Side-chain changes in a minibinder against a YwqK family antitoxin

The target is a Bacteroidota antitoxin of the YwqK family, possibly one domain of it: MSIFRYDSRHKVVTFFLVAAAAAIGYYLNQRGQPTFDNGQVKRTGSVVNGRNQGRWTWYYPDGRKKMEGDFAGGKRTGRWITFDSNGDTLTVSMYRNDQLNGLHTDYGPDGRPTLSTNYVNDKPTGPVDPATQ

The starting binder has 66 residues: MRYDDLSEEEKAVFREHPEIVAEIAREMLRDNPGDSDAVNSALDALADVGMDPDGRRTPEMARALA

Predicted starting complex, target first:
């Protein structure tokens, strides 16, 4: 029996990983705010009537920002930014009502945009030259 | 149990399958709009596997996988 005949083994392993990921997703839906082992909070922000509201920030374990953006009525809105571990910008995305709406821009190591894509309600409409942003 | 209560071995397994984690997180965000616990759990998971808030690989993560 060749290793190619054990493709069903890979499907079985993948199935259990998918099932485990689904179970963890359900479990995470039931939990509150966490901290890293060193006491650093993983995220900060306000909750109003059970919904995220205003500016929310996620952190690396050393306290540097990892990502941040705004919620309105529990939905992502406006500019959302991710950072690398050195504090440099990795991506900037525009949201409206929890959907990508506007530009999503990737940044290179030099801090300059490398790729911009325009979105309308989560649908990409095509790349945009980042130099004209 | 929160995502961050997982052992590092368990988290390492999920980091080997970031696209699966991203799909689950996107589903949670879509199906639970405005639920702070669900939204934060989804975004926590995305951040841990090197995804941005829309479930796409960040440039840093994409470079590490290449």
């Amino acid at each position: 029996m060749s290793i190619f005949r054990y493709d069903s083994r890979h499907k079985v392993v993948t199935f259990f990983l998918v099932a485990a990921a689904a179970a963890i997703g359900y479990y995470l839906n039931q939990r509150g705010q966490p901290t890293f082992d060193n006491g650093q909070v993983k995220r900060t922000g306000s909750v109003v009537n059970g919904r995220n509201q205003g500016r929310w920030t996620w952190y690396y374990p050393d306290g540097r920002k990892k990502m941040e953006g705004d919620f309105a009525g529990g939905k992502r809105t406006g500019r959302w930014i991710t950072f690398d571990s050195n504090g440099d910008t990795l991506t900037v995305s525009m949201y409206r009502n929890d959907q990508l709406n506007g530009l999503h821009t990737d940044y290179g190591p030099d801090g300059r945009p490398t790729l911009s894509t325009n979105y309308v309600n989560d649908k990409p409409t095509g790349p945009v030259d980042p130099a004209t942003q | 149990m929160r995502y961050d209560d997982l052992s590092e071995e368990e988290k390492a397994v999920f980091r080997e399958h970031p696209e699966i984690v991203a799909e689950i997180a996107r589903e949670m965000l879509r199906d639970n709009p405005g639920d702070s616990d669900a939204v934060n759990s989804a975004l926590d998971a995305l951040a841990d596997v090197g995804m941005d808030p829309d479930g796409r690989r960040t440039p840093e993560m994409a470079r590490a996988l290449a």

The site lies mostly on the target's strands and loops, where aromatic residues (Trp56, Trp58, Phe71, Trp80) sit among basic ones (Lys42, Arg43, Lys66, Arg76). The binder lays its third helix across this surface, and the following loop reaches toward target Leu90 and Tyr119. All structures and binding outcomes here are computed, and none is confirmed by measurement. Each variant is built on and compared with the best design so far, called the reference.

Carrying Ile24 to Phe, Asp54 to Glu and Pro59 to Asp, the modelled complex appears less stable than the starting reference. Binder Ile24, in the second helix, rests on target Ala21. In the binder's loop, Asp54 has a backbone hydrogen bond with target Tyr95 and touches Leu100, while binder Pro59 lies against target Leu90, Thr91 and Asp106. The variant has no reliable placement. An acid beside target Asp106 may be repelled, but the three changes cannot be separated, and all are dropped.

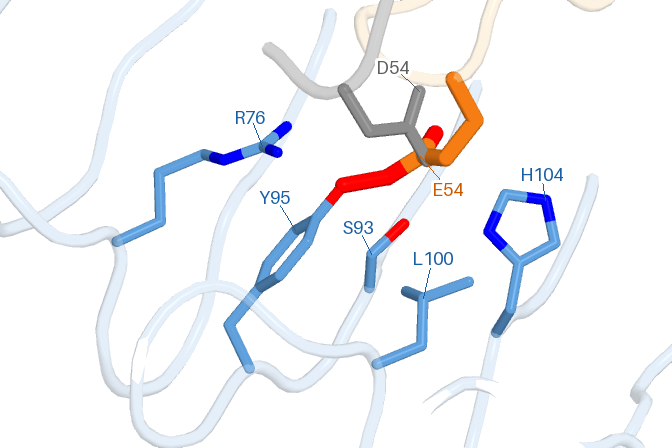
Binder Asp54 to Glu near target Arg76, Tyr95 and Leu100, with the old side chain gray, the new one orange and target residues blue. The close-ups each come from a single predicted structure, whose polar contacts are dashed; only those that persist from model to model count as bonds in the text.

With Ala62 to Arg, the predicted interface is about as good as the reference's. This loop alanine has no lasting contact, whereas arginine forms a salt bridge with target Asp106. Exposed charge pairs often barely repay the cost of shedding water and fixing a flexible side chain, which may apply here. Alanine stays.

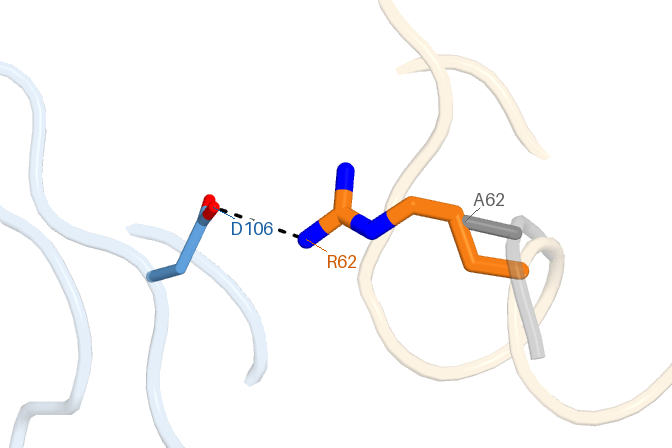
Binder Ala62 to Arg beside target Asp106.

Asp48 to Glu: no real change in predicted binding. Either acid at this third-helix position only grazes target Lys66, so the added length seems to buy little. The binder shifts, and its Pro59 leaves target Thr91. The reference stands.

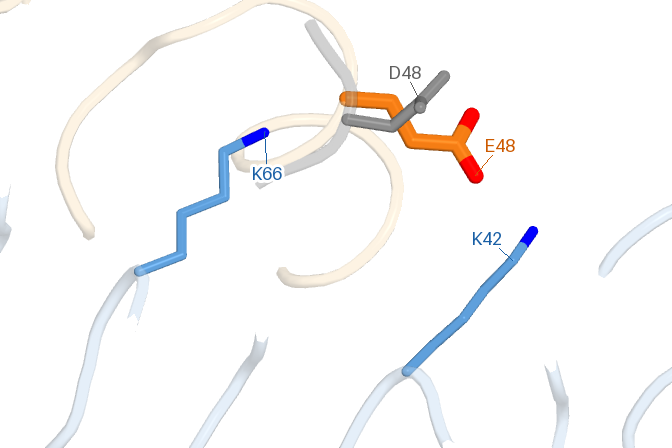
Binder Asp48 to Glu with target Lys42 and Lys66.

Asp44 to Glu is predicted to make a far tighter binder than the reference. From the third helix, aspartate already lies against target Arg43, forms a salt bridge with it and hydrogen bonds to target Trp58. Glutamate keeps all this and also packs against the tryptophan. Elsewhere, binder Asp48 gains a salt bridge with target Lys66, binder Ala47 loses its backbone hydrogen bond to that lysine, and binder Pro53 leaves target Met67. One extra methylene probably lets the acid meet its partners more comfortably. This variant becomes the reference.

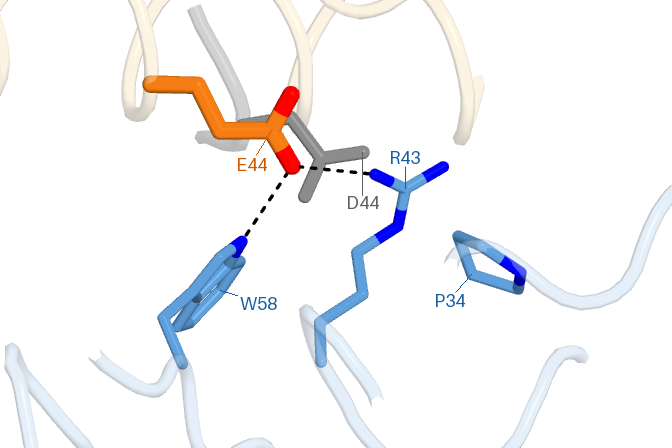
Binder Asp44 to Glu with target Pro34, Arg43 and Trp58.

With Leu43 to Asn included, the binder is expected to fall far short of the reference. Leucine, on the third helix, nestles against target Trp58 and Trp80, and with asparagine no dependable pose emerges. The two are similar in size, but a polar amide is costly to bury and probably suits these rings poorly. Leucine is kept.

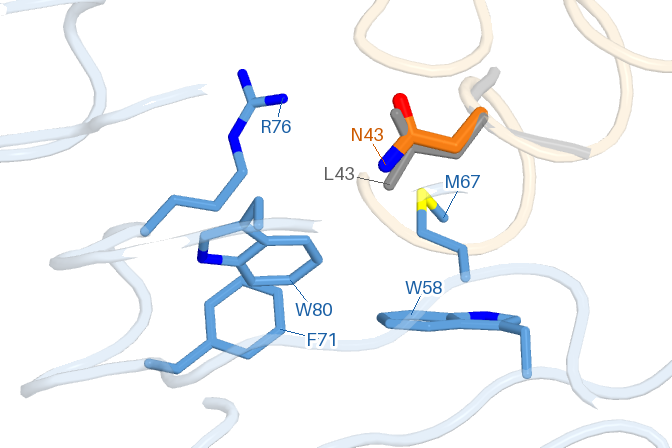
Binder Leu43 to Asn among target Trp58, Met67, Phe71 and Trp80.

Carrying Asp4 to Trp, Ser36 to Arg and Ala47 to Tyr, the modelled complex appears far less stable. In the reference, binder Asp4, in the opening loop, pairs with target Arg43. On the third helix, Ser36 touches target Val47 and hydrogen bonds to Asn52 and the Gly50 backbone, while binder Ala47 brushes target Lys66 and Met67. The variant cannot be placed with confidence. A lost charge pair and crowding where the backbones meet are plausible causes, but neither is isolated. None of the changes is kept.

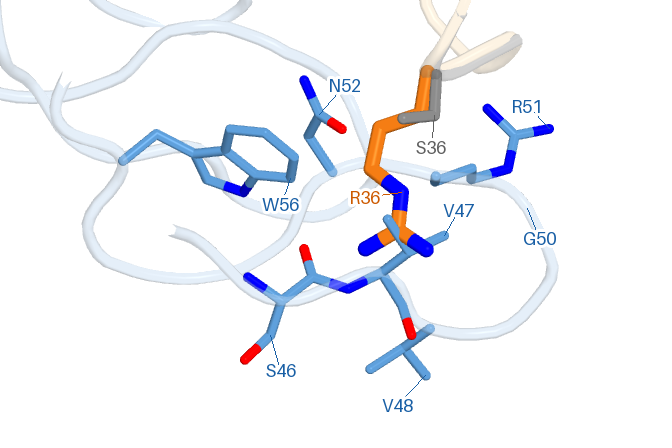
Binder Ser36 to Arg, laid onto the earlier design's pose, with target Val47, Gly50, Arg51 and Asn52.

For Phe14 to Leu, the predicted interface is worse than the reference's. This first-helix phenylalanine has no steady partner in the reference, and leucine only skims target Leu17, Val18 and Ala21. Farther off, binder Glu44 switches its salt bridge from target Arg43 to Lys66 and stops packing against Trp58. Whether that causes the loss is unclear. The change is set aside.

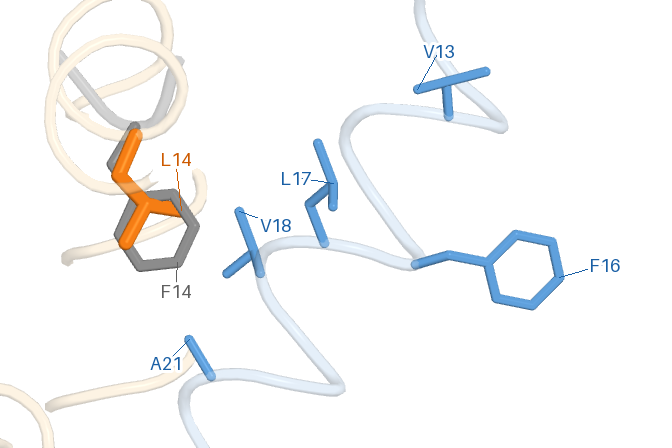
Binder Phe14 to Leu near target Leu17, Val18 and Ala21.

Glu60 to Asp: a worse binder by prediction. The loop glutamate leans on target Leu90, despite the like charge of target Asp84 nearby. Aspartate hardly reaches that leucine, the pose moves, and binder Pro59 loses target Thr91. Glutamate stays, its length apparently useful for packing.

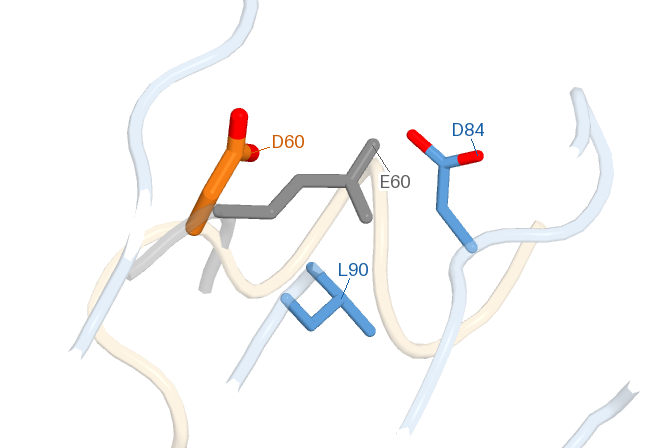
Binder Glu60 to Asp with target Asp84 and Leu90.

Arg56 to Trp is predicted to loosen binding. The loop arginine hydrogen bonds to target Tyr119, whereas tryptophan packs against target Tyr119 and Asp122 and hydrogen bonds to the latter. The binder shifts, bringing its Arg2, Tyr3 and Phe14 onto the target, but its Thr58 and Pro59 come off target Leu90, and Pro59 also leaves Thr91. The new contacts seem not to repay the lost loop packing, so arginine remains.

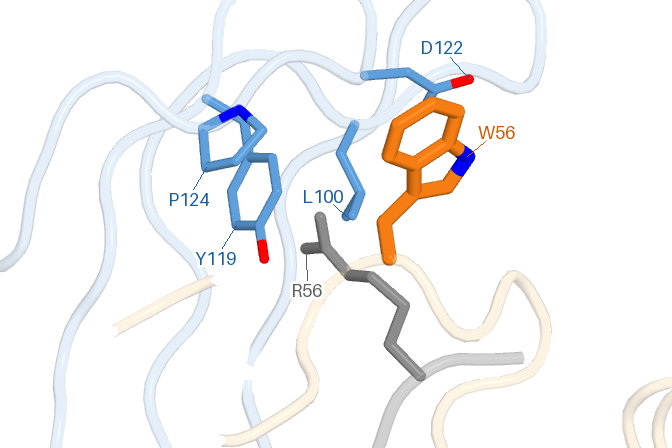
Binder Arg56 to Trp, with the old binder laid onto the new pose, near target Tyr119 and Asp122.

With Phe14 to Arg included, the binder is expected to underperform the reference. Neither side chain holds a target contact. In the shifted pose, binder Pro33 and Asp52 gain hydrogen bonds to target Arg51 and His104, but binder Glu44 loses its hydrogen bond to target Trp58 and binder Pro59 leaves target Thr91. The harm looks indirect, and the change is dropped.

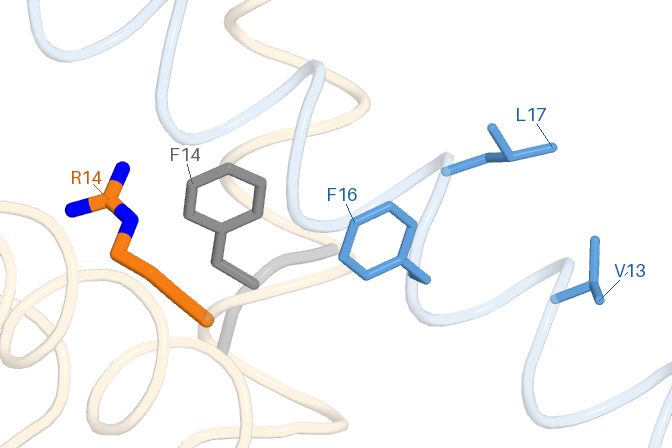
Binder Phe14 to Arg near target Val13, Phe16 and Leu17.

Carrying Asp4 to Glu, Glu10 to Asp and Glu44 to Lys, the modelled complex appears far less stable. In the reference, binder Asp4 and Glu44 both pair with target Arg43, while Glu10 on the binder's first helix has no regular partner. The variant finds no trustworthy pose. Two changes conserve charge, so suspicion falls on the lysine, which would face target Arg43 and Lys66, though it is not tested alone. The reference holds.

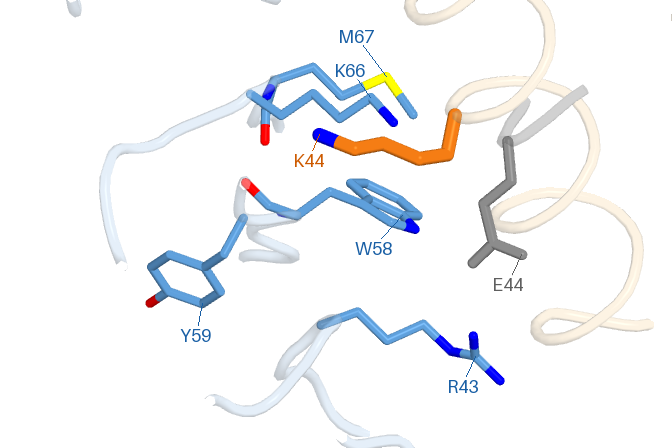
Binder Glu44 to Lys, laid onto the earlier design's pose, with target Arg43, Trp58 and Lys66.

For Ile20 to Tyr, the computed interface is poorer than the reference's. Neither residue at this second-helix position steadily touches the target. The pose shifts and binder Arg2 moves away from the like charge of target Arg43, so the contacts do not explain the loss. Isoleucine stays.

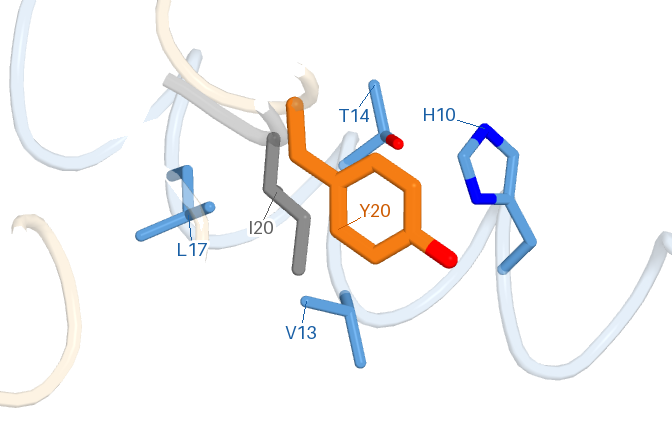
Binder Ile20 to Tyr near target His10, Thr14 and Leu17.

Val39 to Lys: a far worse binder by prediction. Valine sits on the third helix against target Phe71, and the lysine variant has no convincing placement. As at binder position 43, a polar group probably fares badly against an aromatic surface. Valine is retained.

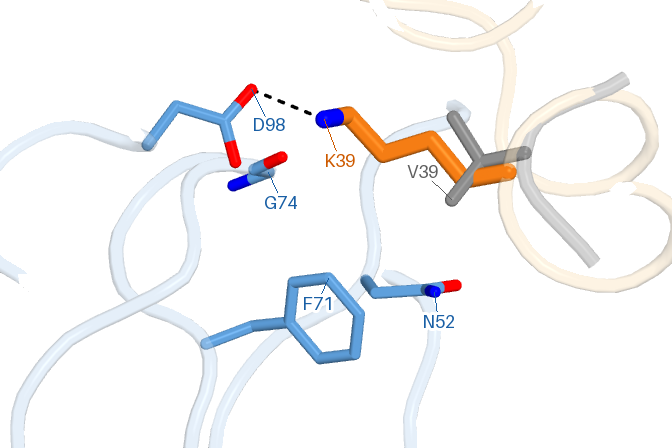
Binder Val39 to Lys with target Asn52, Phe71 and Asp98.

Met28 to Arg, Glu44 to Asp and Met51 to Leu together are predicted to loosen binding. Neither methionine has a steady contact. Binder Arg28, in the second helix, just reaches target Leu28, and Leu51 in the binder's loop stays uninvolved. Binder Asp44 keeps its salt bridge and hydrogen bond but no longer packs against target Trp58, and several starting contacts return. Undoing the earlier gain is the likeliest cause, although the other changes may contribute. The reference is unchanged.

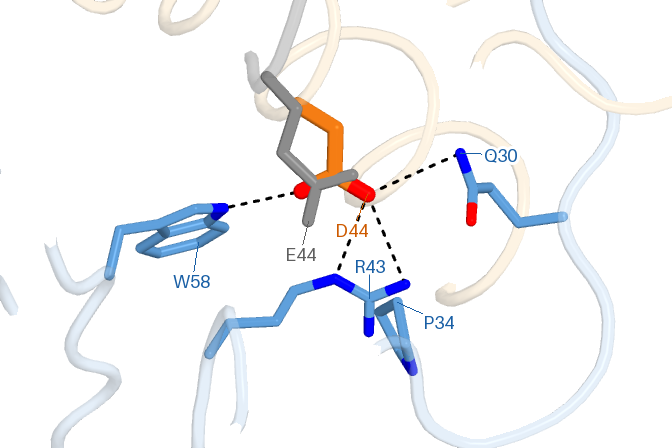
Binder Glu44 to Asp with target Pro34, Arg43 and Trp58.

With Phe14 to Leu, Leu29 to Ile and Thr58 to Leu included, the binder is expected to outbind the reference. Binder position 14 still lacks a steady contact, and position 29, in the second helix, still grazes target Arg76 and Asp98. In the loop, threonine touches target Leu90, while leucine covers both Leu90 and Thr82. Binder Pro33 settles against target Gly74 and Lys75, and binder Glu60 escapes target Asp84. Binder Glu44 takes over from Asp48 in pairing with target Lys66 and gives up packing against Trp58, so that packing seems dispensable. Since Phe14 to Leu alone is unfavorable, the broader nonpolar contact of Leu58 is an attractive but unproven explanation. All three changes enter the new reference.

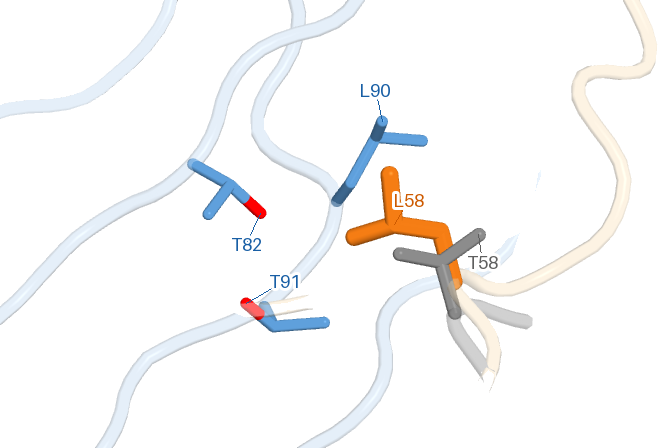
Binder Thr58 to Leu with target Thr82, Leu90 and Thr91.

Carrying Ala47 to Met, Ala62 to Arg and Ala64 to Arg, the modelled complex appears about as stable as the reference. Methionine packs against target Lys66, Met67 and Thr82, where alanine only brushes the first two. Binder position 62 loses its light touch on target Pro109, and neither loop arginine finds a lasting partner. Binder Met1, Asp4 and Pro53 also gain contacts, yet more contacts need not mean better predicted binding. These changes are not adopted.

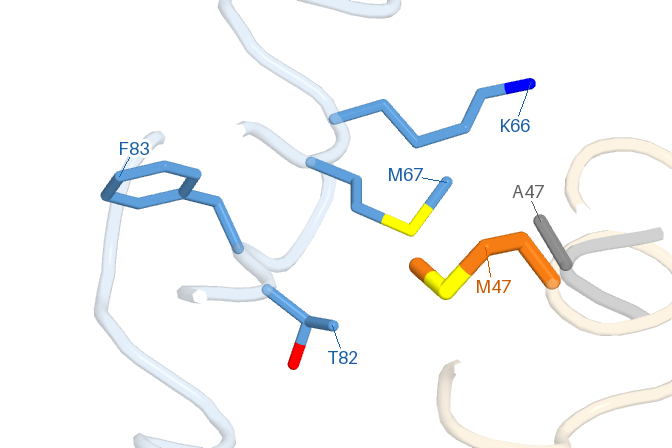
Binder Ala47 to Met with target Lys66, Met67 and Thr82.

The best design overall carries Phe14 to Leu, Leu29 to Ile, Asp44 to Glu and Thr58 to Leu. It is predicted to bind far better than the starting design, with moderate confidence in its modelled interface.

Its sequence is: MRYDDLSEEEKAVLREHPEIVAEIAREMIRDNPGDSDAVNSALEALADVGMDPDGRRLPEMARALA

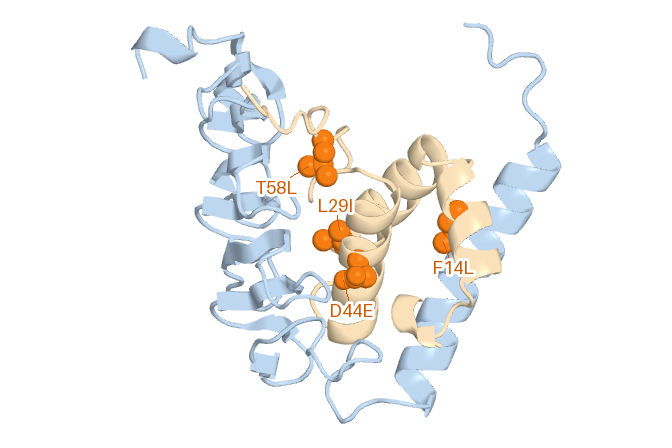
The whole final complex, with the target pale blue, the binder pale orange and the side chains that differ from the start as orange spheres.

The predictions favor a binder anchored by its third helix. They prefer nonpolar Val39 and Leu43 against target Phe71, Trp58 and Trp80, and glutamate over aspartate at binder position 44, within reach of target Trp58 and its basic neighbors. Small, polar Ser36 and the unvaried Asn40 on the same helix supply hydrogen bonds to target Asn52. In the binder's loop, the favored set is Arg56, Pro59, Glu60 and probably Leu58, which keeps it against target Tyr119 and the Leu90 patch. The predictions argue against polar groups on the aromatic surface, a bulky ring at binder position 56, a shorter acid at 60 and, less certainly, positive charge at 44 or bulk at 36. Even binder positions with little direct contact call for care, since arginine at 14 and tyrosine at 20 both weaken predicted binding.